Scientist: The target is the head-tail adaptor protein from an Armatimonadota bacterium: MIARAFLNYWLRRYGESFQVGAQTHRGVFFQPPGGLLRWLFTQTELDALPRPLWAAAVAHTVNLPQNTTLLWRGATYRVVRTVEFRLNDAPVYRLVLLQPVGA

The starting binder is: DKLEELFKRFDEVVKKEGVEERPKGLLLFYEEKEGEKPSDKPSIAAPFRKKNTRRYVYIKVSEDGTIDVIEEEIEEQ

The two are predicted to dock like this:
């Protein structure tokens, strides 16, 4: 399936390490553009999300529940929302939405 | 090899579009075409920011290996 192959390719090409406690994971980090957010969420949900908003795409095997904190590039982020993308009830990857946390 | 050629073609499209190398997301979806049954095979797309602008494009890869560049939008949260 081409979609899974591209996910793996993108994680290898654009992925960066981040830490959750003692564990290290890989993800593709970005600031999501408004078009992506409007595709994923209703306006009510968008109004409830904090700003500025970051995101990471991770393999579906990486468990990052809401309120998990992670360290990326020396900065701390809190998971405020997780979106799981599925095909025929099989998970493929997750987007985690991230709020920067003050020092 | 077909996948490696597809990745190379994808990279060539990214370079041609003059976008920042890092994607701004990842979308996974099933396509619908007028007058046809919805596809049961997914497409994948990523938004990329056009260099020196606040605009982005989606670069889409269909399950048949077709690569399309979809409408430029203003980058807003």
């Amino acid at each position: 399936m081409i979609a899974r192959a591209f996910l793996n390719y993108w994680l290898r090409r654009y992925g960066e390490s981040f830490q959750v406690g003692a564990q290290t994971h890989r993800g593709v980090f970005f600031q999501p553009p408004g078009g992506l957010l409007r595709w994923l969420f209703t306006q009510t949900e968008l109004d409830a999300l904090p700003r500025p908003l970051w995101a990471a795409a991770v393999a579906h095997t990486v468990n990052l529940p809401q309120n998990t904190t992670l360290l990326w590039r020396g900065a701390t982020y809190r998971v405020v929302r997780t979106v799981e993308f599925r095909l025929n009830d099989a998970p493929v990857y997750r987007l985690v939405l991230l709020q920067p946390v003050g020092a | 090899d077909k996948l490696e050629e597809l990745f190379k073609r994808f990279d060539e499209v990214v370079k041609k579009e003059g976008v920042e190398e890092r994607p701004k997301g990842l979308l996974l979806f099933y396509e619908e075409k007028e007058g046809e049954k919805p596809s049961d095979k997914p497409s994948i797309a990523a938004p990329f920011r056009k260099k020196n602008t606040r605009r982005y494009v989606y670069i889409k890869v269909s399950e048949d290996g077709t690569i399309d560049v979809i409408e430029e939008e203003i980058e807003e949260q």

Colleague: Every structure and binding outcome here is a prediction from a modeled interface, not a measurement.

Scientist: What comes of G65I in the binder's fourth strand and E76R in its tail?

Colleague: The pair is strongly disfavored by the calculation. G65 grazes target I2, and E76 shares a backbone hydrogen bond with target G34. The variant cannot be placed reliably, so the cause is unclear.

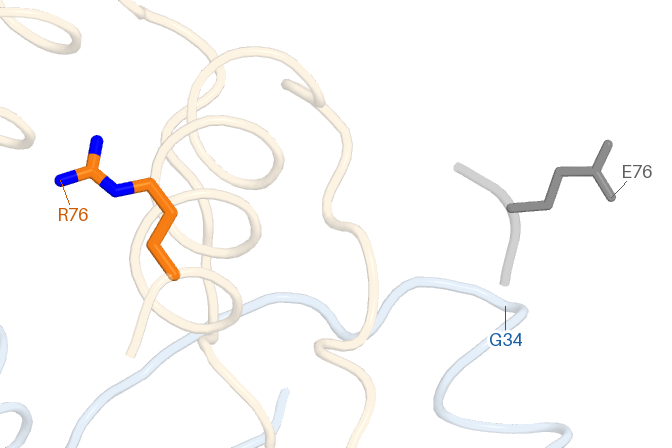
E76R is overlaid on the earlier pose near target G34, with the old side chain gray, the new one orange and target residues blue. Here and below, any dashes link polar atoms that lie close in one sampled model; the text counts only contacts that most of the models share.

Scientist: And F10I in the first helix, with Q77K at the C-terminus?

Colleague: They are predicted to weaken binding greatly. F10 rests against target F6 and W10, while Q77 hydrogen-bonds to the backbone of target P32 and L53. No dependable pose shows what replaces those contacts.

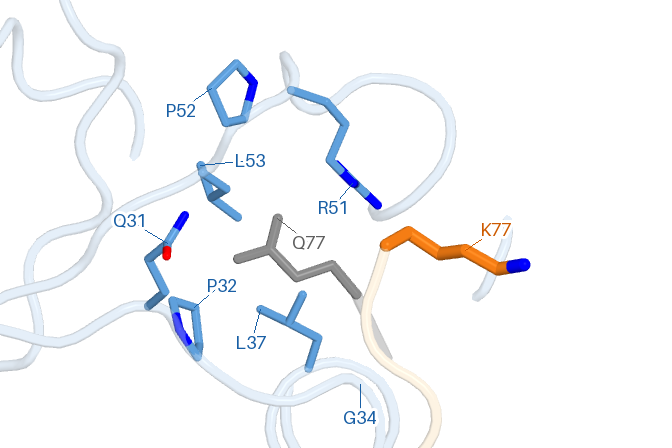
Q77K is overlaid on the earlier pose near target P32, L37 and L53.

Scientist: What about L27F in the first strand, A46Y in the second, and E76A?

Colleague: That variant is inferior by the score. Position 27 trades target L36 and W39 for P33, and A76 loses the bond to target G34. Y46 gains a hydrogen bond to the backbone of target F6, but the pose shifts, perhaps to accommodate the new rings.

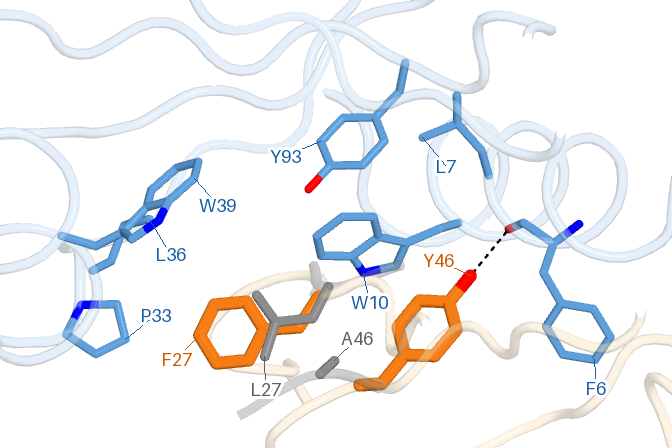
L27F and A46Y are shown with target F6, W10, P33, L36 and W39.

Scientist: How do K2R in the first helix and K24M in the first strand fare?

Colleague: They are expected to enhance affinity and enter the parent sequence, on which subsequent steps build. Position 2 makes no lasting contact either way. K24 lies against target P33, whereas methionine brushes F30, Q31, P33 and L36, and binder E75 gains packing with target R38. An uncharged chain may suit this largely nonpolar patch, though neither substitution is isolated.

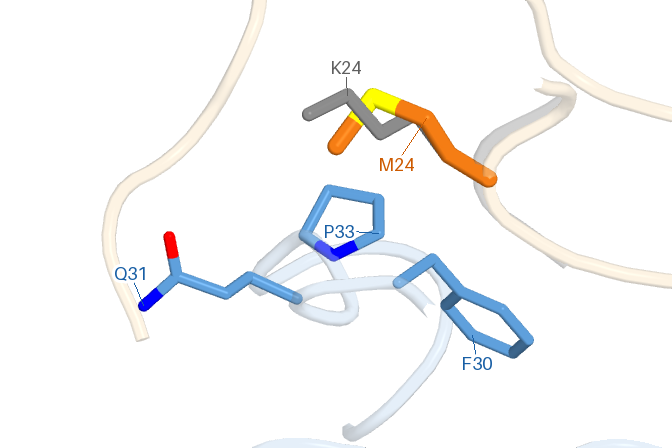
K24M is shown with target F30, Q31 and P33.

Scientist: Next are F10W, R22E in a loop, and Y56W in the third strand.

Colleague: The calculation disfavors them. The tryptophans add a hydrogen bond to target Y14 and packing against target P33, respectively. Reversing the charge at 22 creates a salt bridge with target R73 but turns the one with target E16 into a like-charge pairing, possibly a poor exchange.

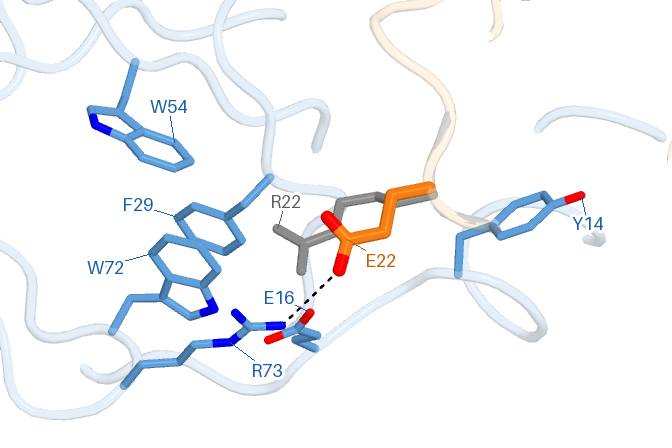
R22E is shown with target Y14, E16, F29 and R73.

Scientist: What follows from L3I and F10Y in the first helix, plus E75I in the tail?

Colleague: Affinity is expected to fall sharply. I3 still meets target A5, and Y10 keeps its aromatic neighbors while hydrogen-bonding to target W10. However, I75 gives up a salt bridge with target R38 and a backbone bond with G34, a plausible source of the loss.

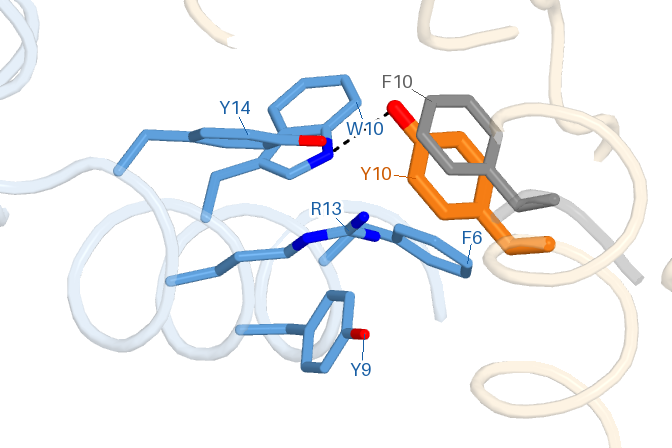
F10Y is shown with target F6, Y9, W10 and Y14.

Scientist: Suppose F10Y comes with the strand substitutions L28K and A45P.

Colleague: This is far inferior by the score, and its placement is uncertain. L28 normally nestles against target F85 and V92, and A45 skims target W10. Charge in a hydrophobic patch or proline in a strand could hurt, but both are inferences.

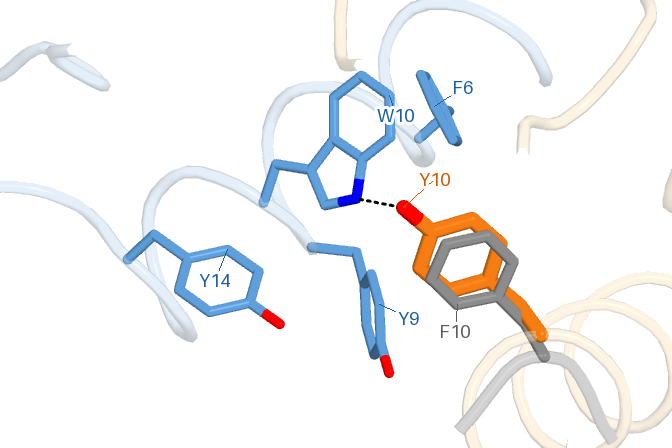
F10Y appears beside target F6, Y9, W10 and Y14.

Scientist: And L28A with Y56R?

Colleague: Binding is predicted to weaken. Alanine keeps target F85 but no longer reaches V92, suggesting that leucine's length matters. R56 only grazes target P33, where tyrosine has no stable contact. Binder L27 also loses target W39, and binder E75 loses its G34 bond and R38 packing.

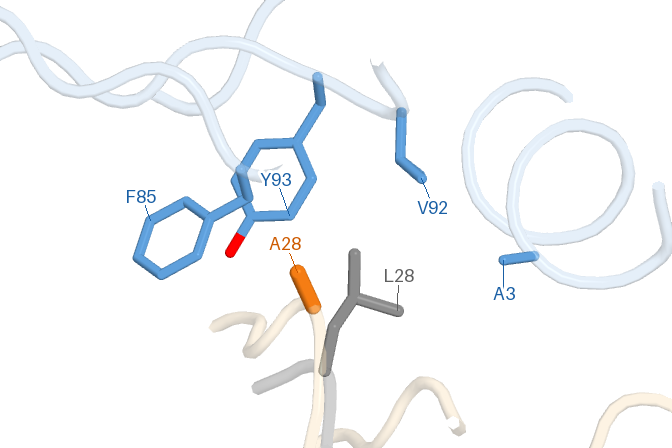
L28A is shown with target A3, F85, V92 and Y93.

Scientist: What about F7Y in the first helix, S39K in a loop, and A46L?

Colleague: The calculation favors this step, and all three join the parent sequence. Y7 preserves packing with target A5, F6 and Y9 and adds a hydrogen bond to the A5 backbone. L46 extends beyond target W10 to Y14, while position 39 remains without a stable contact. The added bond and fuller hydrophobic coverage may both contribute.

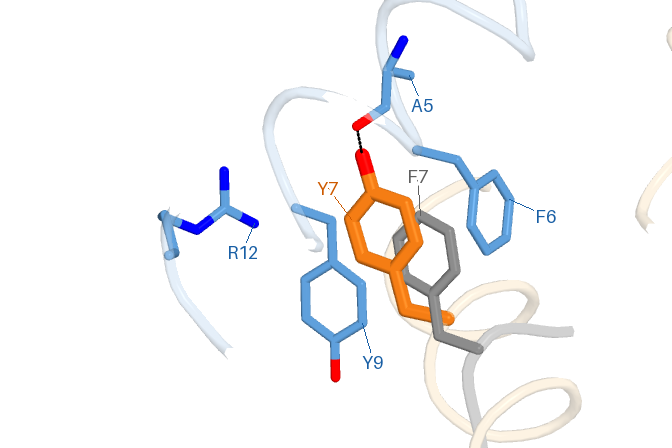
F7Y is shown with target A5, F6, Y9 and R12.

Scientist: Now take D11E in the first helix, I44V in the second strand, and E63K in a loop.

Colleague: They are expected to reduce affinity substantially. E11 retains the hydrogen bond to target Y9 and salt bridge with R13, but not the packing. V44 swaps target W10 for F6. E63 lies against target M1, I2 and L87 and bonds to the I2 and A3 backbone, whereas lysine merely brushes I2. Glutamate probably suits the exposed amides at the start of that target helix.

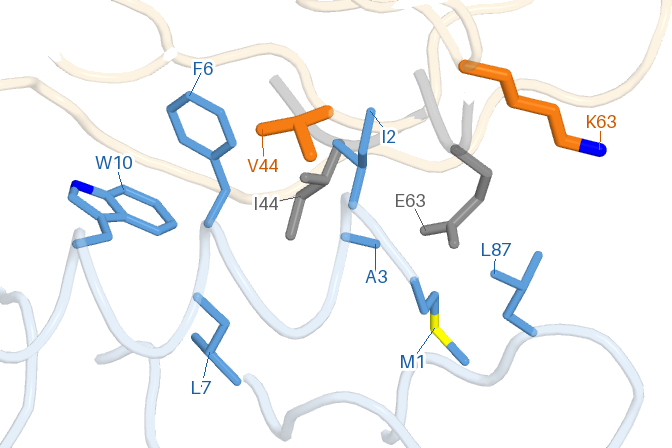
I44V and E63K are shown with target M1, I2, A3, F6, W10 and L87.

Scientist: How do L26F in the first strand and F48L in the second compare?

Colleague: They are inferior to the parent sequence by the score. F26 keeps leucine's contacts and adds target L7 and V28, but L48 scarcely reaches target Y14, which phenylalanine covers. Binder R22 also loses its bond to that residue's backbone. Losses around target Y14 may outweigh the extra packing.

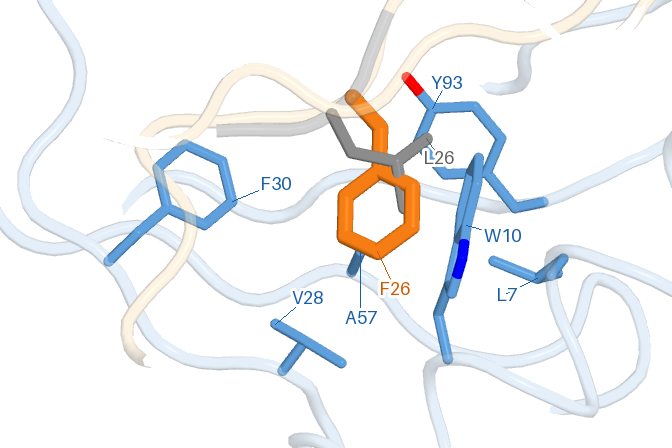
L26F is shown with target L7, W10, V28, A57 and Y93.

Scientist: And the aromatic exchanges Y7W and F48Y?

Colleague: Together they are heavily disfavored by the calculation. W7 keeps the same neighbors but lacks the bond to the target A5 backbone. Y48 only skims target W10 and Y14, and binder L46 loses Y14 too. Ring shape and polar-group placement seem to matter beyond aromatic character.

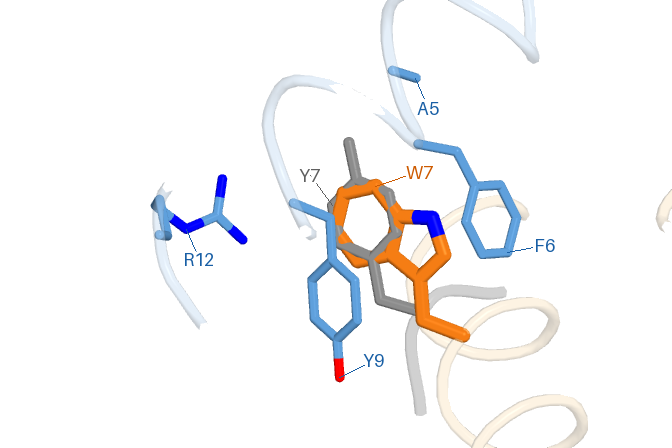
Y7W is shown with target A5, F6, Y9 and R12.

Scientist: What happens with Y7G, the loop substitution E21M, and L26Y?

Colleague: Much weaker binding is predicted, with no trustworthy pose. In the parent sequence, E21 grazes target Y14 and L26 sits against target W10, A57 and Y93. Glycine removes the ring facing target A5, F6 and Y9 and may loosen the helix, but the effects cannot be separated.

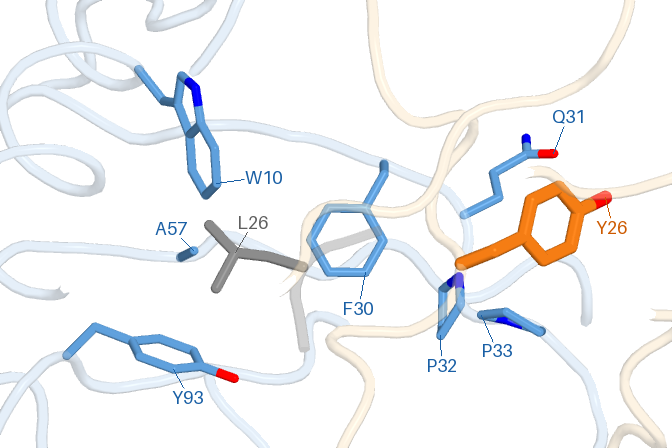
L26Y is overlaid on the earlier pose near target W10, F30, A57 and Y93.

Scientist: Consider G25I in the first strand with Q77W.

Colleague: The result is far inferior by the score. I25 packs against target F30 and P33, where glycine only brushes F30, and W77 meets target P33, G34, L37 and R51. Yet glutamine's bonds to the target P32 and L53 backbone vanish, and added bulk may not compensate.

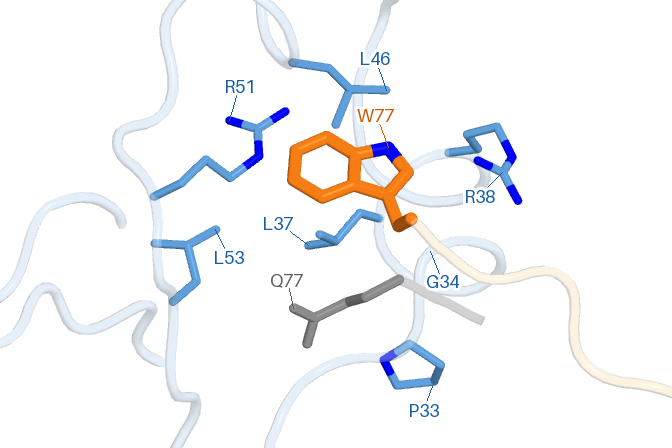
Q77W is shown with target P33, G34, L37, R51 and L53.

Scientist: What do L6F and Y7Q do in the first helix?

Colleague: They are expected to reduce affinity greatly. Position 6 still contacts target I2 and F6, but Q7 loses both packing and hydrogen bonding with target A5. Binder E63 also sheds its bond to target A3, suggesting a poorer fit along this target helix.

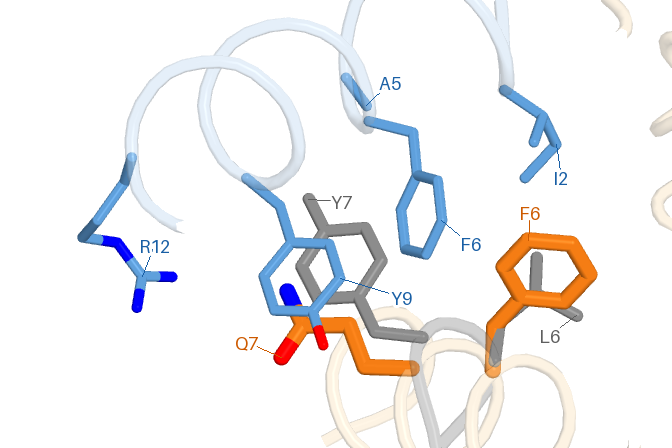
Y7Q and L6F are shown with target I2, A5, F6 and Y9.

Scientist: And S43G with P47I, both in the second strand?

Colleague: These are predicted to strengthen binding and pass into the parent sequence. I47 reaches target L36, whereas proline has no persistent contact in the preceding design. Position 43 has none before or after, but neighboring I44 gains target Y93. Replacing proline may help both the strand's geometry and its hydrophobic packing, though the pair shares the credit.

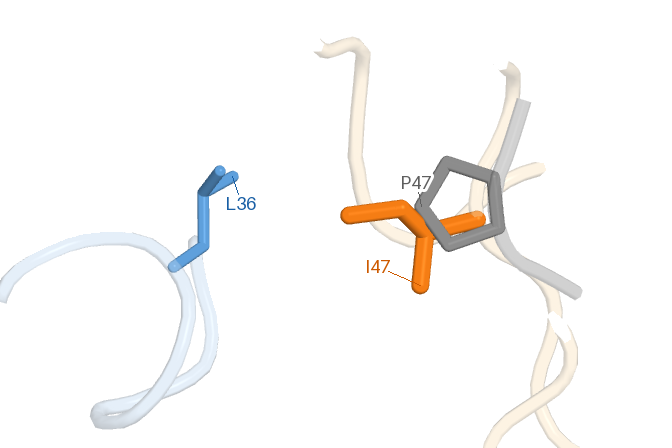
P47I is shown with target L36.

Scientist: How about E21D and L26I?

Colleague: The score is essentially unchanged, so the parent sequence stays. Either acid at 21 just grazes target Y14. Isoleucine keeps target W10 and Y93 and makes a backbone bond to Y93, suggesting that either aliphatic shape fits.

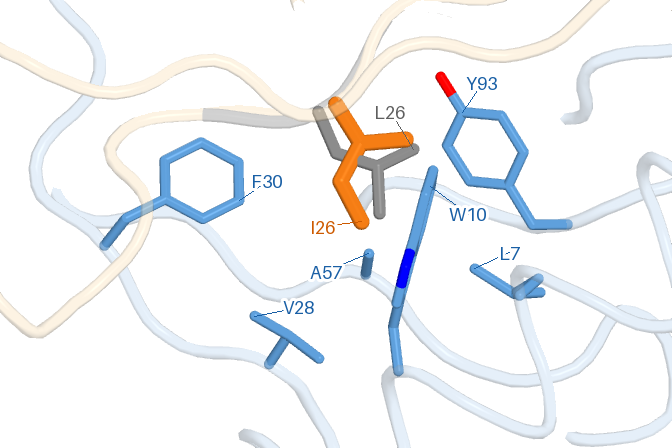
L26I is shown with target W10, V28, A57 and Y93.

Scientist: What if L26I comes with L27E and, in the third strand, K60M?

Colleague: Predicted binding is about the same, and none is kept. I26 adds target V28, and position 60 stays off the interface. E27 abandons target L36, W39 and L40 and only brushes Y93. The contacts do not explain why that loss is tolerated.

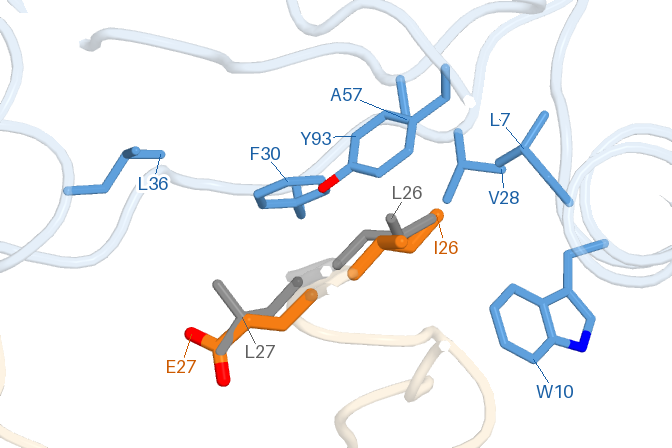
L26I and L27E are shown with target W10, V28, L36 and Y93.

Scientist: Which design is best overall?

Colleague: The one carrying K2R, F7Y, K24M, S39K, S43G, A46L and P47I is far superior to the start by the score, with a confidently modeled interface: DRLEELYKRFDEVVKKEGVEERPMGLLLFYEEKEGEKPKDKPGIALIFRKKNTRRYVYIKVSEDGTIDVIEEEIEEQ

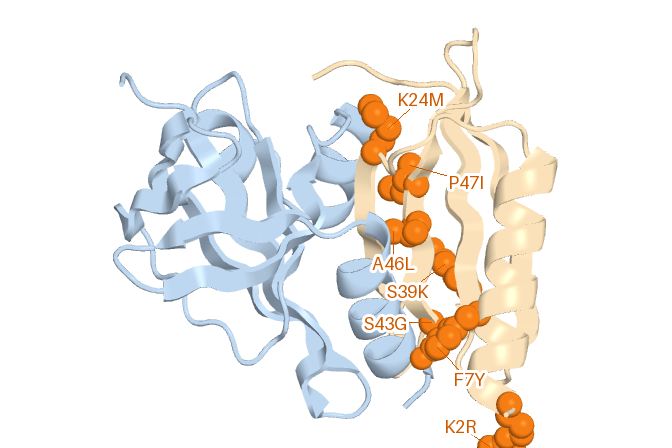
The whole final complex shows the target in pale blue, the binder in pale orange and side chains that differ from the start as orange spheres.

Scientist: What does this target want from a binder?

Colleague: The predictions favor hydrophobic coverage of target F6, W10 and Y14, supplied by binder L6, Y7, F10, I44, L46 and F48, with tyrosine at 7 also bonding to the target A5 backbone. They favor aliphatic strand residues too: leucine or isoleucine at 26 against target W10 and Y93, leucine at 28 against F85 and V92, and isoleucine at 47 against L36.

Around that core, they favor keeping the salt bridges from binder D11, R22 and E75 to target R13, E16 and R38, respectively, and the hydrogen bonds from binder E63 and Q77 to the target backbone. Binder position 27 appears more forgiving. They disfavor variants that reverse the charge at 22 or 63, shorten or charge 28, replace Y7, F10 or F48, or trade polar anchors for bulk. Because every step combines substitutions, these individual preferences remain inferences.